The target is the D-alanyl carrier protein from Lactobacillaceae, a small helical protein that carries activated D-alanine for attachment to cell-wall polymers. The binder is a nanobody, and both chains are numbered sequentially from their first residue.

Target: MDTKTVVLNILEDLSGEDLSSNLDTELFDSAILDSMDTVQLVLELEEQLDVQIPVSEFNREDWKTPQLIINQVESLK

The site is a mostly nonpolar surface with charged edges. Helices supply the target's S35, M36, T38, V39, V42, L43, E46, E47, Q48, V55, S56 and R60, while loops add F28, D50, V51, Q52, I53 and F58. Structures and outcomes alike are computed, not measured: a model predicted each interface and scored how well it should bind.

Starting nanobody: QVQLVESGGGLVQAGGSLRLSCAASGSISDFLAVGWYRQAPGKERELVAAIIGYDFEIYADSVKGRFTISRDNAKNTVYLQMNSLKPEDTAVYYCNFIRLYRDGGRRTPDVYWGKGTPVTVSS

The predicted pose of the binder on its target:
């Protein structure tokens, strides 16, 4: 399964929302994800996509939308 | 093990301010999420504010514009500046720190909670 599909499945599992048509949706200011969801997001991304996400890499401007998350995971591979 | 010590709670008049502190007994630099939750009597614990990474701040809608969270890794401390307090902010406030700890080949959550600090806002 490609990175985009895996990321979107994880986000849907956490948020209950299908974000495949809304890749630029802001995830955190809209309360779609809270802080516990975000920790689970990092865990699931690392496990399912075999990446490591250092604390210093996680920031709003690079992680706030589904598209940005896809881009970040792609760059960590 | 990391121990968390909360301080700064108490009784305050509506419109007033309080600053909560959560001091950790060790380094907090590897904590992915640091933040504050609160629980009012008869209600479920709810997120108030959190920092993801070092600067990604998240706030509950009910506190946006009034509360500010900050993270000081050098002092191993997280702060919550609470301004324009309202009676509905009355709750026990808990600090919460989460890091991902590698146990064998997989990372797992390592979750720490403070004991709570009561905040009462009188009308």
């Amino acid at each position: 399964m490609d990175t985009k599909t895996v990321v979107l499945n994880i986000l849907e599992d956490l948020s209950g929302e299908d974000l495949s048509s809304n890749l630029d949706t802001e995830l955190f200011d809209s309360a779609i994800l809270d802080s516990m969801d975000t920790v689970q997001l990092v865990l699931e991304l690392e496990e399912q996509l075999d990446v490591q996400i250092p604390v210093s890499e996680f920031n709003r401007e690079d992680w706030k939308t589904p598209q940005l998350i896809i881009n970040q995971v792609e760059s960590l591979k | 093990q990391v121990q968390l010590v909360e301080s700064g709670g108490g009784l305050v008049q509506a419109g007033g301010s309080l600053r909560l502190s959560c001091a950790a007994s060790g380094s907090i630099s590897d904590f992915l999420a640091v933040g504050w939750y609160r629980q009012a009597p008869g209600k479920e614990r709810e997120l108030v504010a959190a920092i993801i990474g070092y600067d990604f701040e998240i706030y509950a809608d009910s506190v946006k514009g009034r509360f500010t969270i900050s993270r000081d890794n050098a002092k191993n401390t997280v702060y919550l500046q609470m301004n324009s307090l309202k009676p509905e902010d009355t709750a026990v406030y808990y600090c919460n720190f989460i890091r991902l700890y590698r146990d064998g080949g997989r990372r797992t959550p390592d979750v720490y909670w403070g004991k709570g600090t009561p905040v009462t806002v009188s009308s």

In this starting design, CDR1 offers L32 to the target's V39 and V42. CDR2 sets I52, Y54, F56 and I58 against the surface from S35 to R60, and CDR3 brings I98, L100, R107 and P109 to the stretch from M36 to E46. Each mutant below was compared with the current lead, which at first was this sequence.

The first mutant carried P109→A in CDR3, and it was predicted to be harmless, with no real change in score. P109 had rested against the target's L43; A109 made only slight contact with L43 and V39. The smaller side chain probably gave up little because the proline's contact was modest to begin with. The starting design remained the current lead.

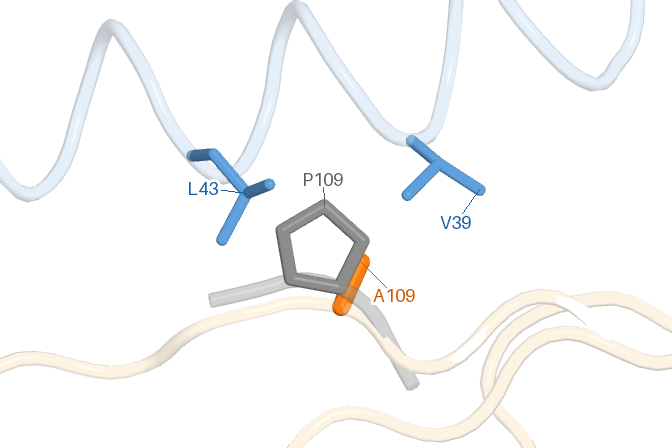
Close-up of P109→A near the target's V39 and L43, with the old side chain in gray, the new one in orange and the target's residues in blue. Dashes in these pictures mark polar contacts in a single prediction; the text counts only contacts that most of the models share.

Next came F56→E in CDR2, a mutation predicted to be harmful. F56 had sat among the target's F28, F58, N59 and R60, whereas E56 could not be placed reliably in the model. A likely reason is that a charged side chain cannot replace aromatic contact with F28 and F58, even with the basic R60 nearby. The lead was unchanged.

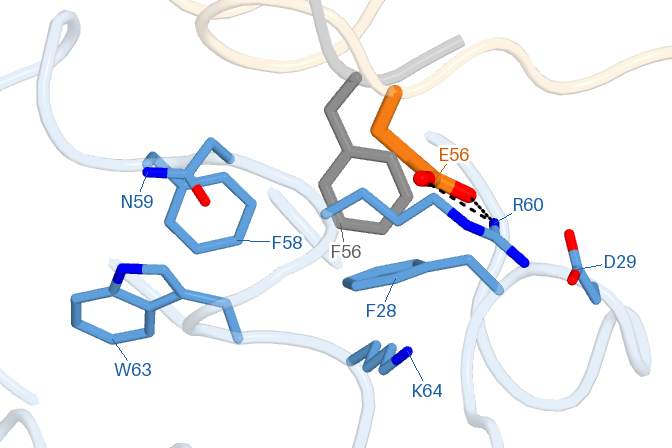
Close-up of F56→E, with the target's F28, D29, F58, N59, R60, W63 and K64 drawn.

R107→I, in CDR3, gave a mutant that was superior by the score, and it became the current lead. R107 had formed a salt bridge with the target's E46. I107 instead lay against L43, E46 and E47, and its backbone hydrogen-bonded to E47. Elsewhere, the binder's R102 gained a salt bridge with D50, while Y37 lost its hydrogen bond to S35 and K64 lost one to the backbone of D29. Nonpolar contact with L43 probably helped make up for the lost charge pair.

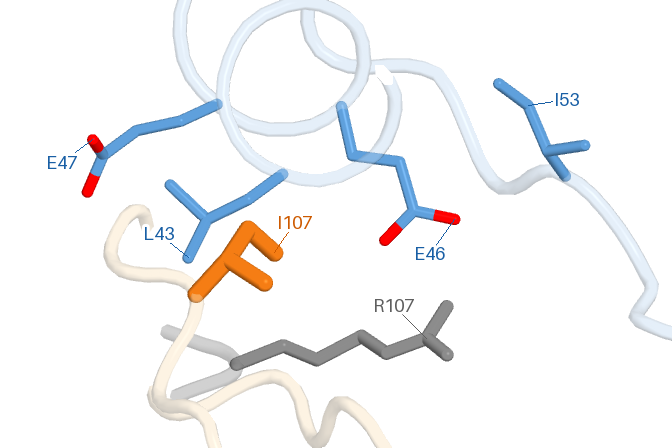
Close-up of R107→I, with the target's L43, E46, E47 and I53 drawn.

The following mutant joined S29→A in CDR1 to I107→L in CDR3, and it was inferior by the score. S29 had only grazed the target's V55, and A29 touched nothing steadily. L107 kept L43 and E46 but lost E47, including the backbone hydrogen bond. The binder also shifted, and Y54 came away from V55 and S56. Those losses may explain the drop, but the two mutations were not tested separately. The R107→I mutant stayed in the lead.

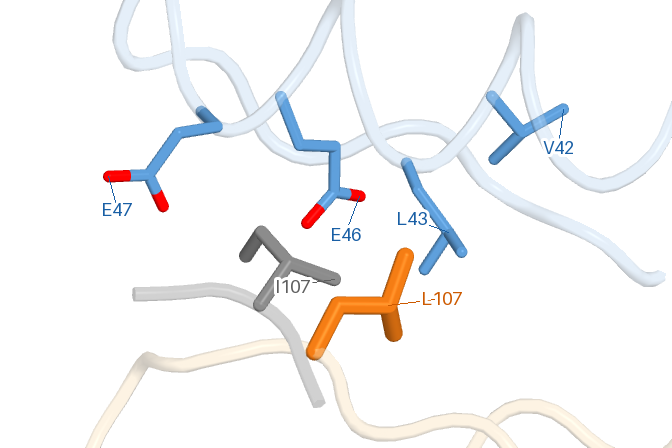
Close-up of I107→L, with the target's V42, L43, E46 and E47 drawn.

With P109→H in CDR3, the modelled interaction got weaker. P109 had rested on the target's L43, which H109 only brushed, and the neighboring I107 lost its backbone hydrogen bond to E47. The bulkier, more polar ring apparently found no useful partner in this setting. The mutation was not carried forward.

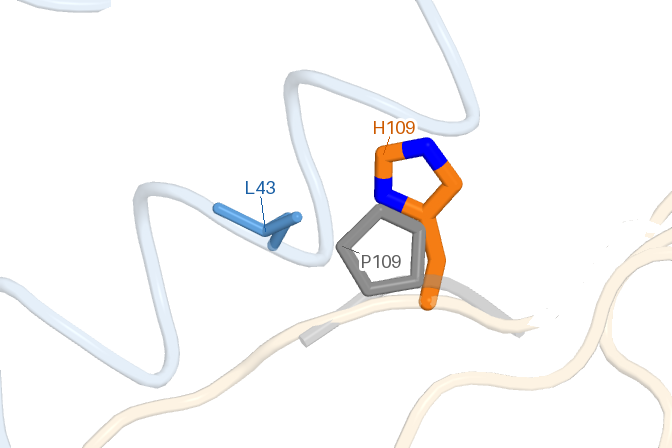
Close-up of P109→H, with the target's L43 drawn.

A CDR2 pair, G53→R with F56→L, was predicted to bind more weakly than the current lead. G53 had lightly touched the target's V55 and F58; R53 reached E46, forming a salt bridge, and its side chain hydrogen-bonded to the backbone of I53. F56, however, had covered F28, F58 and R60, and L56 kept only a slight contact with V55. The whole binder settled differently, so the new charge pair came with a rearranged interface, and the pair does not show which mutation cost more. The lead held.

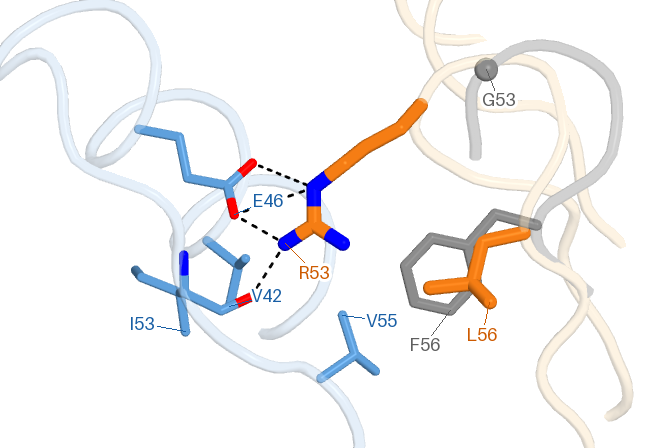
Close-up of G53→R and F56→L, with the old binder laid onto the new pose and the target's V42, E46, I53 and V55 drawn.

I52→Y, also in CDR2, left the score about level. I52 had sat against the target's T38 and F58. Y52 covered those residues plus S35 and V39, and its side chain hydrogen-bonded to the backbone of S35. Meanwhile Y54 lost its side-chain contact with V55, though its backbone now hydrogen-bonded to the backbones of V55 and F58. A larger aromatic seems to be tolerated here, but the extra contacts brought no predicted benefit. The current lead kept I52.

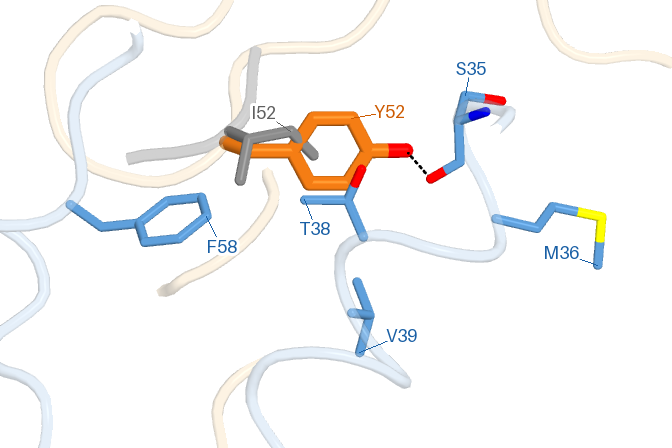
Close-up of I52→Y, with the target's S35, M36, T38, V39 and F58 drawn.

G53→R was then made by itself, and the score fell a long way. R53 now lay against the target's F58 without the salt bridge seen in the pair. The binder shifted, L32 lost V42, and Y54 lost both V55 and S56. A long, charged side chain probably crowds this part of the interface, where glycine takes up almost no room. This result makes G53→R a plausible contributor to the earlier pair's decline, without clearing F56→L. The lead did not change.

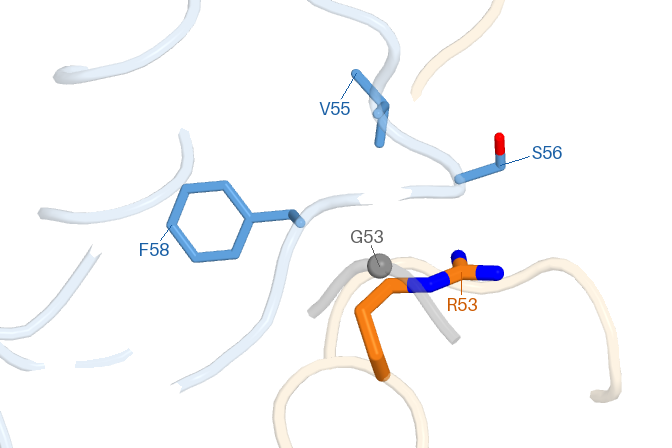
Close-up of G53→R, with the target's V55, S56 and F58 drawn.

D30→F in CDR1 was predicted to be harmful. Both D30 and F30 made only slight contact with the target's V55, so the local change explains little. Farther away, R102 swapped its salt bridge with D50 for one with E46, I107 lost its backbone hydrogen bond to E47, and Y54 left V55, while Y37 and I98 gained contacts with S35 and V39. The aromatic ring evidently added no useful grip of its own. D30 stayed in the lead.

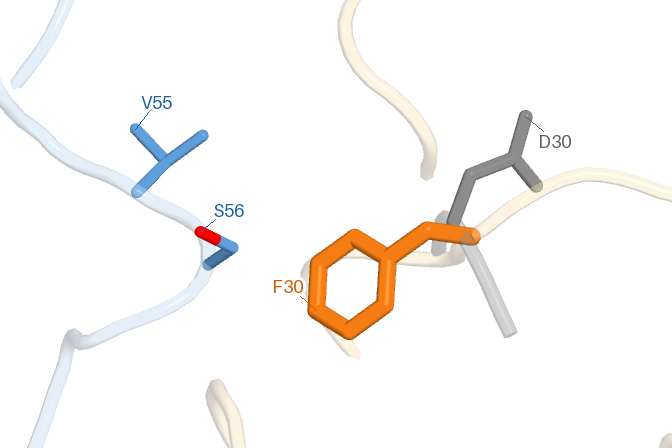
Close-up of D30→F, with the old binder laid onto the new pose and the target's V55 and S56 drawn.

For R102→L in CDR3, the modelled interaction became far weaker. R102 had formed a salt bridge with the target's D50, and its side chain had hydrogen-bonded to the backbone of V51. L102 managed only a faint contact with Q52. Leucine has no charge to pair with D50 and cannot hydrogen-bond through its side chain, which fits the large loss. The current lead retained R102.

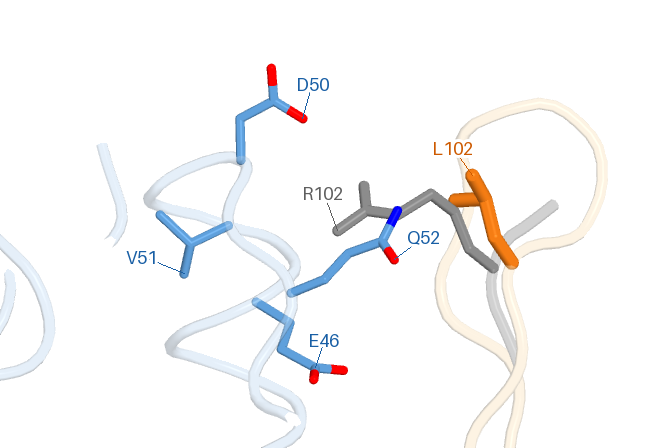
Close-up of R102→L, with the target's E46, D50, V51 and Q52 drawn.

E57→P in CDR2 was essentially neutral by the score. E57 had touched the target through a backbone hydrogen bond to R60, and P57 kept that bond in the model. I98 also gained contact with V39. The glutamate's charge therefore seems to matter little here, since the modelled contact never depended on its side chain. The lead continued unaltered.

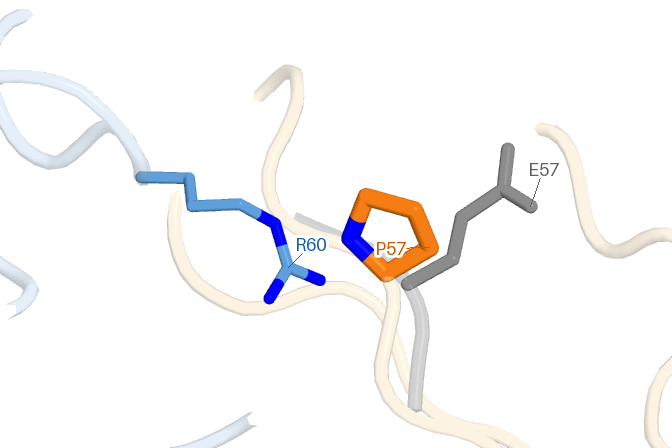
Close-up of E57→P, with the target's R60 drawn.

Then Y54→E in CDR2 was combined with R102→S in CDR3, and the mutant was inferior by the score. Y54 had lain against the target's V55 and S56; E54 kept S56 and gained backbone-to-backbone hydrogen bonds with V55 and F58. S102 had no steady contact, so the salt bridge with D50 and the hydrogen bond to V51's backbone were gone. Losing the arginine's charge is a likely part of the cost, given the R102→L result, but the share due to Y54→E is unresolved. Neither mutation entered the lead.

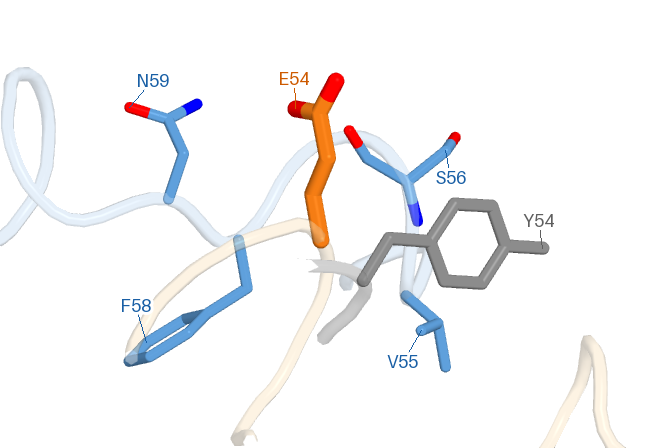
Close-up of Y54→E, with the target's V55, S56, F58 and N59 drawn.

F31→D in CDR1 was predicted to bind much more weakly. F31 had made just a light contact with the target's V55, and D31 could not be positioned with confidence. Exchanging an aromatic ring for a negative charge beside a nonpolar residue is unfavorable, yet so small a contact does not account for so large a fall. The current lead kept F31.

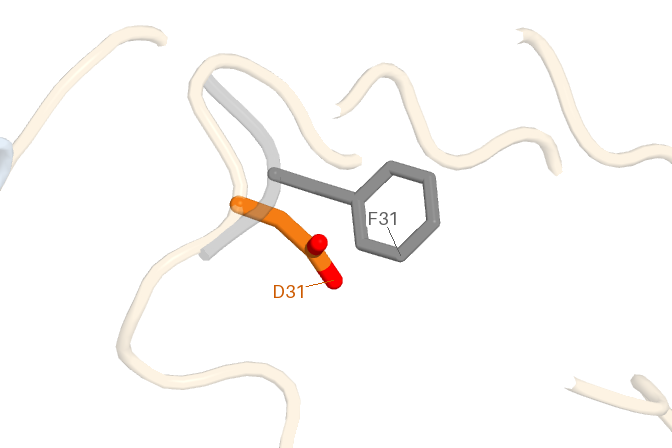
Close-up of F31→D, with no target residue close enough to be drawn.

A33→V, in CDR1 as well, was predicted to bind far more tightly, and this mutant became the current lead. A33 had only skimmed the target's V39, whereas V33 rested firmly against it. L32 gained F58, I52 gained F28 and I98 gained V39. These came despite losses: R102's salt bridge with D50, I107's backbone hydrogen bond to E47, and I58's contact with S35. The slightly larger nonpolar side chain probably filled space beside V39.

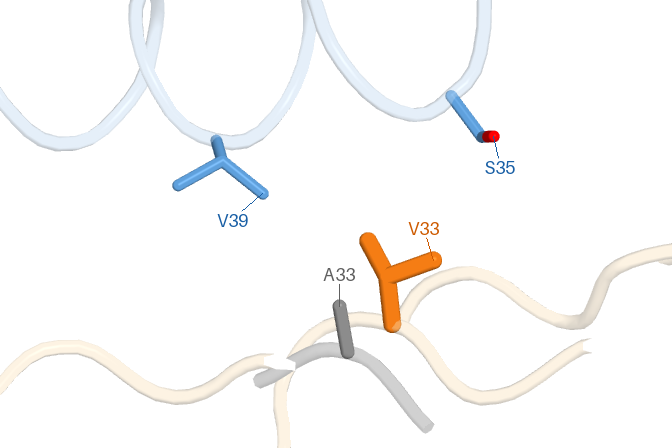
Close-up of A33→V, with the target's S35 and V39 drawn.

On that background, L100→P and P109→H were introduced together in CDR3. The mutant was superior by the score and took over as the current lead. L100 had rested on the target's V42 and L43; P100 moved to E46 and Q52. P109 had touched L43; H109 kept it, added E47, and hydrogen-bonded to both E46 and E47. The binder shifted, bringing L32 to I53 and V55. Histidine's polar ring suits the two glutamates, which may help explain why P109→H fared better here than alone on the earlier lead. The pair does not separate its contribution from that of P100.

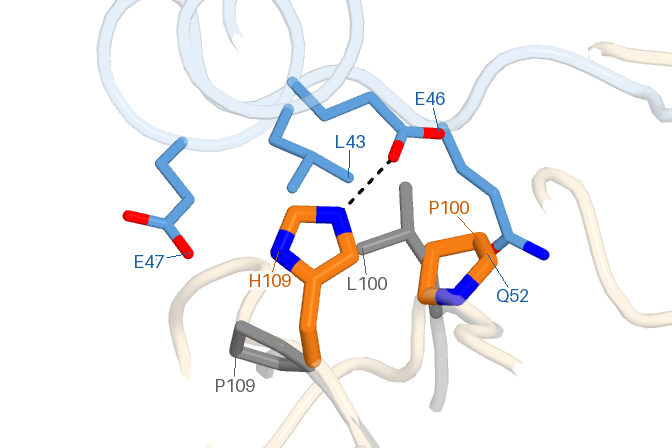
Close-up of L100→P and P109→H, with the old binder laid onto the new pose and the target's L43, E46, E47 and Q52 drawn.

L32→V in CDR1 weakened the modelled interaction. L32 had reached the target's V42, I53 and V55, but V32 held only V42. Y54 also traded its side-chain contact with V55 for backbone hydrogen bonds. Valine is nonpolar too, so the likely problem is its shorter reach. L32 was retained.

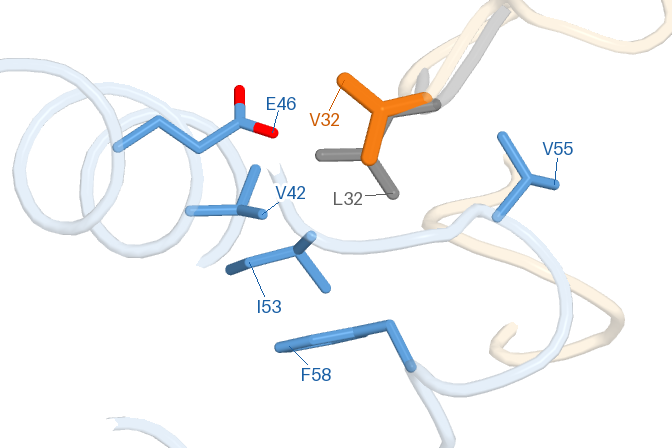
Close-up of L32→V, with the target's V42, E46, I53, V55 and F58 drawn.

F56→Q in CDR2 was predicted to be harmful. F56 now covered the target's F28, T38, F58 and R60. Q56 kept F58, gained N59, and hydrogen-bonded through its side chain to R60's backbone, but it lost F28 and T38. The new polar contact apparently did not repay the lost aromatic surface. The lead kept F56.

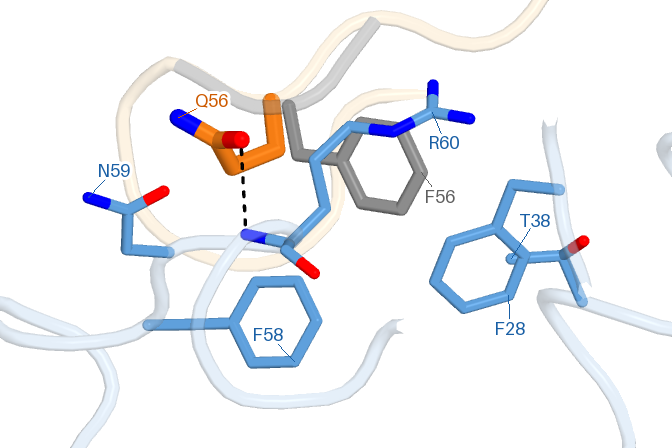
Close-up of F56→Q, with the target's F28, T38, F58, N59 and R60 drawn.

V33→F in CDR1 and I58→T in CDR2 were made together, and the mutant was far inferior by the score. V33 had touched the target's V39; F33 reached M36 as well. I58 had covered S35 and T38, while T58 kept only S35. L32 moved off I53 and V55 and back to V39. The larger ring may have displaced its neighbors, but I58→T also removed nonpolar surface, and the two effects cannot be told apart. The current lead stood.

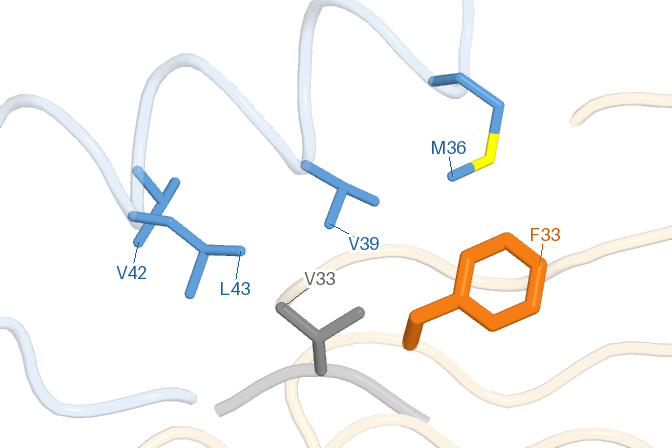
Close-up of V33→F, with the target's M36, V39, V42 and L43 drawn.

R106→E in CDR3 changed the score hardly at all. R106 had hydrogen-bonded through its side chain to the backbone of the target's E47 and lain against D50; E106 only grazed D50, and I107 lost V51. Placing a negative charge near D50 would be expected to hurt, so the contacts do not explain this neutral result. R106 was kept.

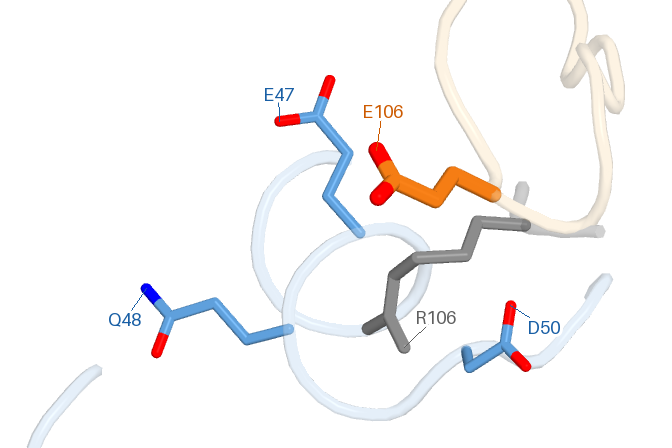
Close-up of R106→E, with the target's E47, Q48 and D50 drawn.

The best design overall was therefore the mutant carrying R107→I, A33→V, L100→P and P109→H, predicted to bind far more tightly than the starting nanobody.

Final nanobody: QVQLVESGGGLVQAGGSLRLSCAASGSISDFLVVGWYRQAPGKERELVAAIIGYDFEIYADSVKGRFTISRDNAKNTVYLQMNSLKPEDTAVYYCNFIRPYRDGGRITHDVYWGKGTPVTVSS

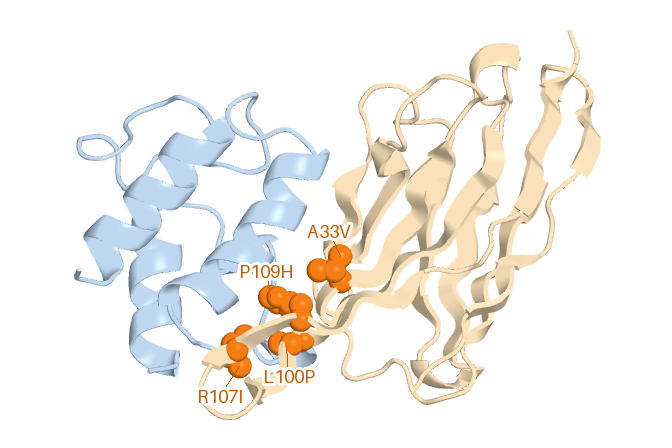
The whole final complex, with the target in pale blue, the binder in pale orange, and the side chains that differ from the start shown as orange spheres.

For this target, the predictions favor a nonpolar core with a few well-placed polar contacts at its edge. In CDR1, position 33 does well with a compact nonpolar side chain, V, against the target's V39; F is doubtful, having been tried only alongside I58→T. Position 32 favors the longer reach of L over V, and F31 is best left alone. In CDR2, position 56 calls for F against F28 and F58: E and Q both scored worse, as did L when paired with G53→R. Position 53 should stay small, and a large charged residue there is the thing to avoid. Position 52 accepts I or Y, and E57 can become P without a predicted penalty.

In CDR3, R102 deserves protection, because its positive charge can pair with the target's D50 and L cost a great deal. Position 107 favors I over R beside L43, E46 and E47, with L uncertain because it was tested with a second mutation. H at position 109 can engage E46 and E47, but it was favored only together with P100 on the later background. The wider lesson is that a new hydrogen bond or salt bridge is not enough by itself: the predictions favor it when the nonpolar contacts around it stay in place.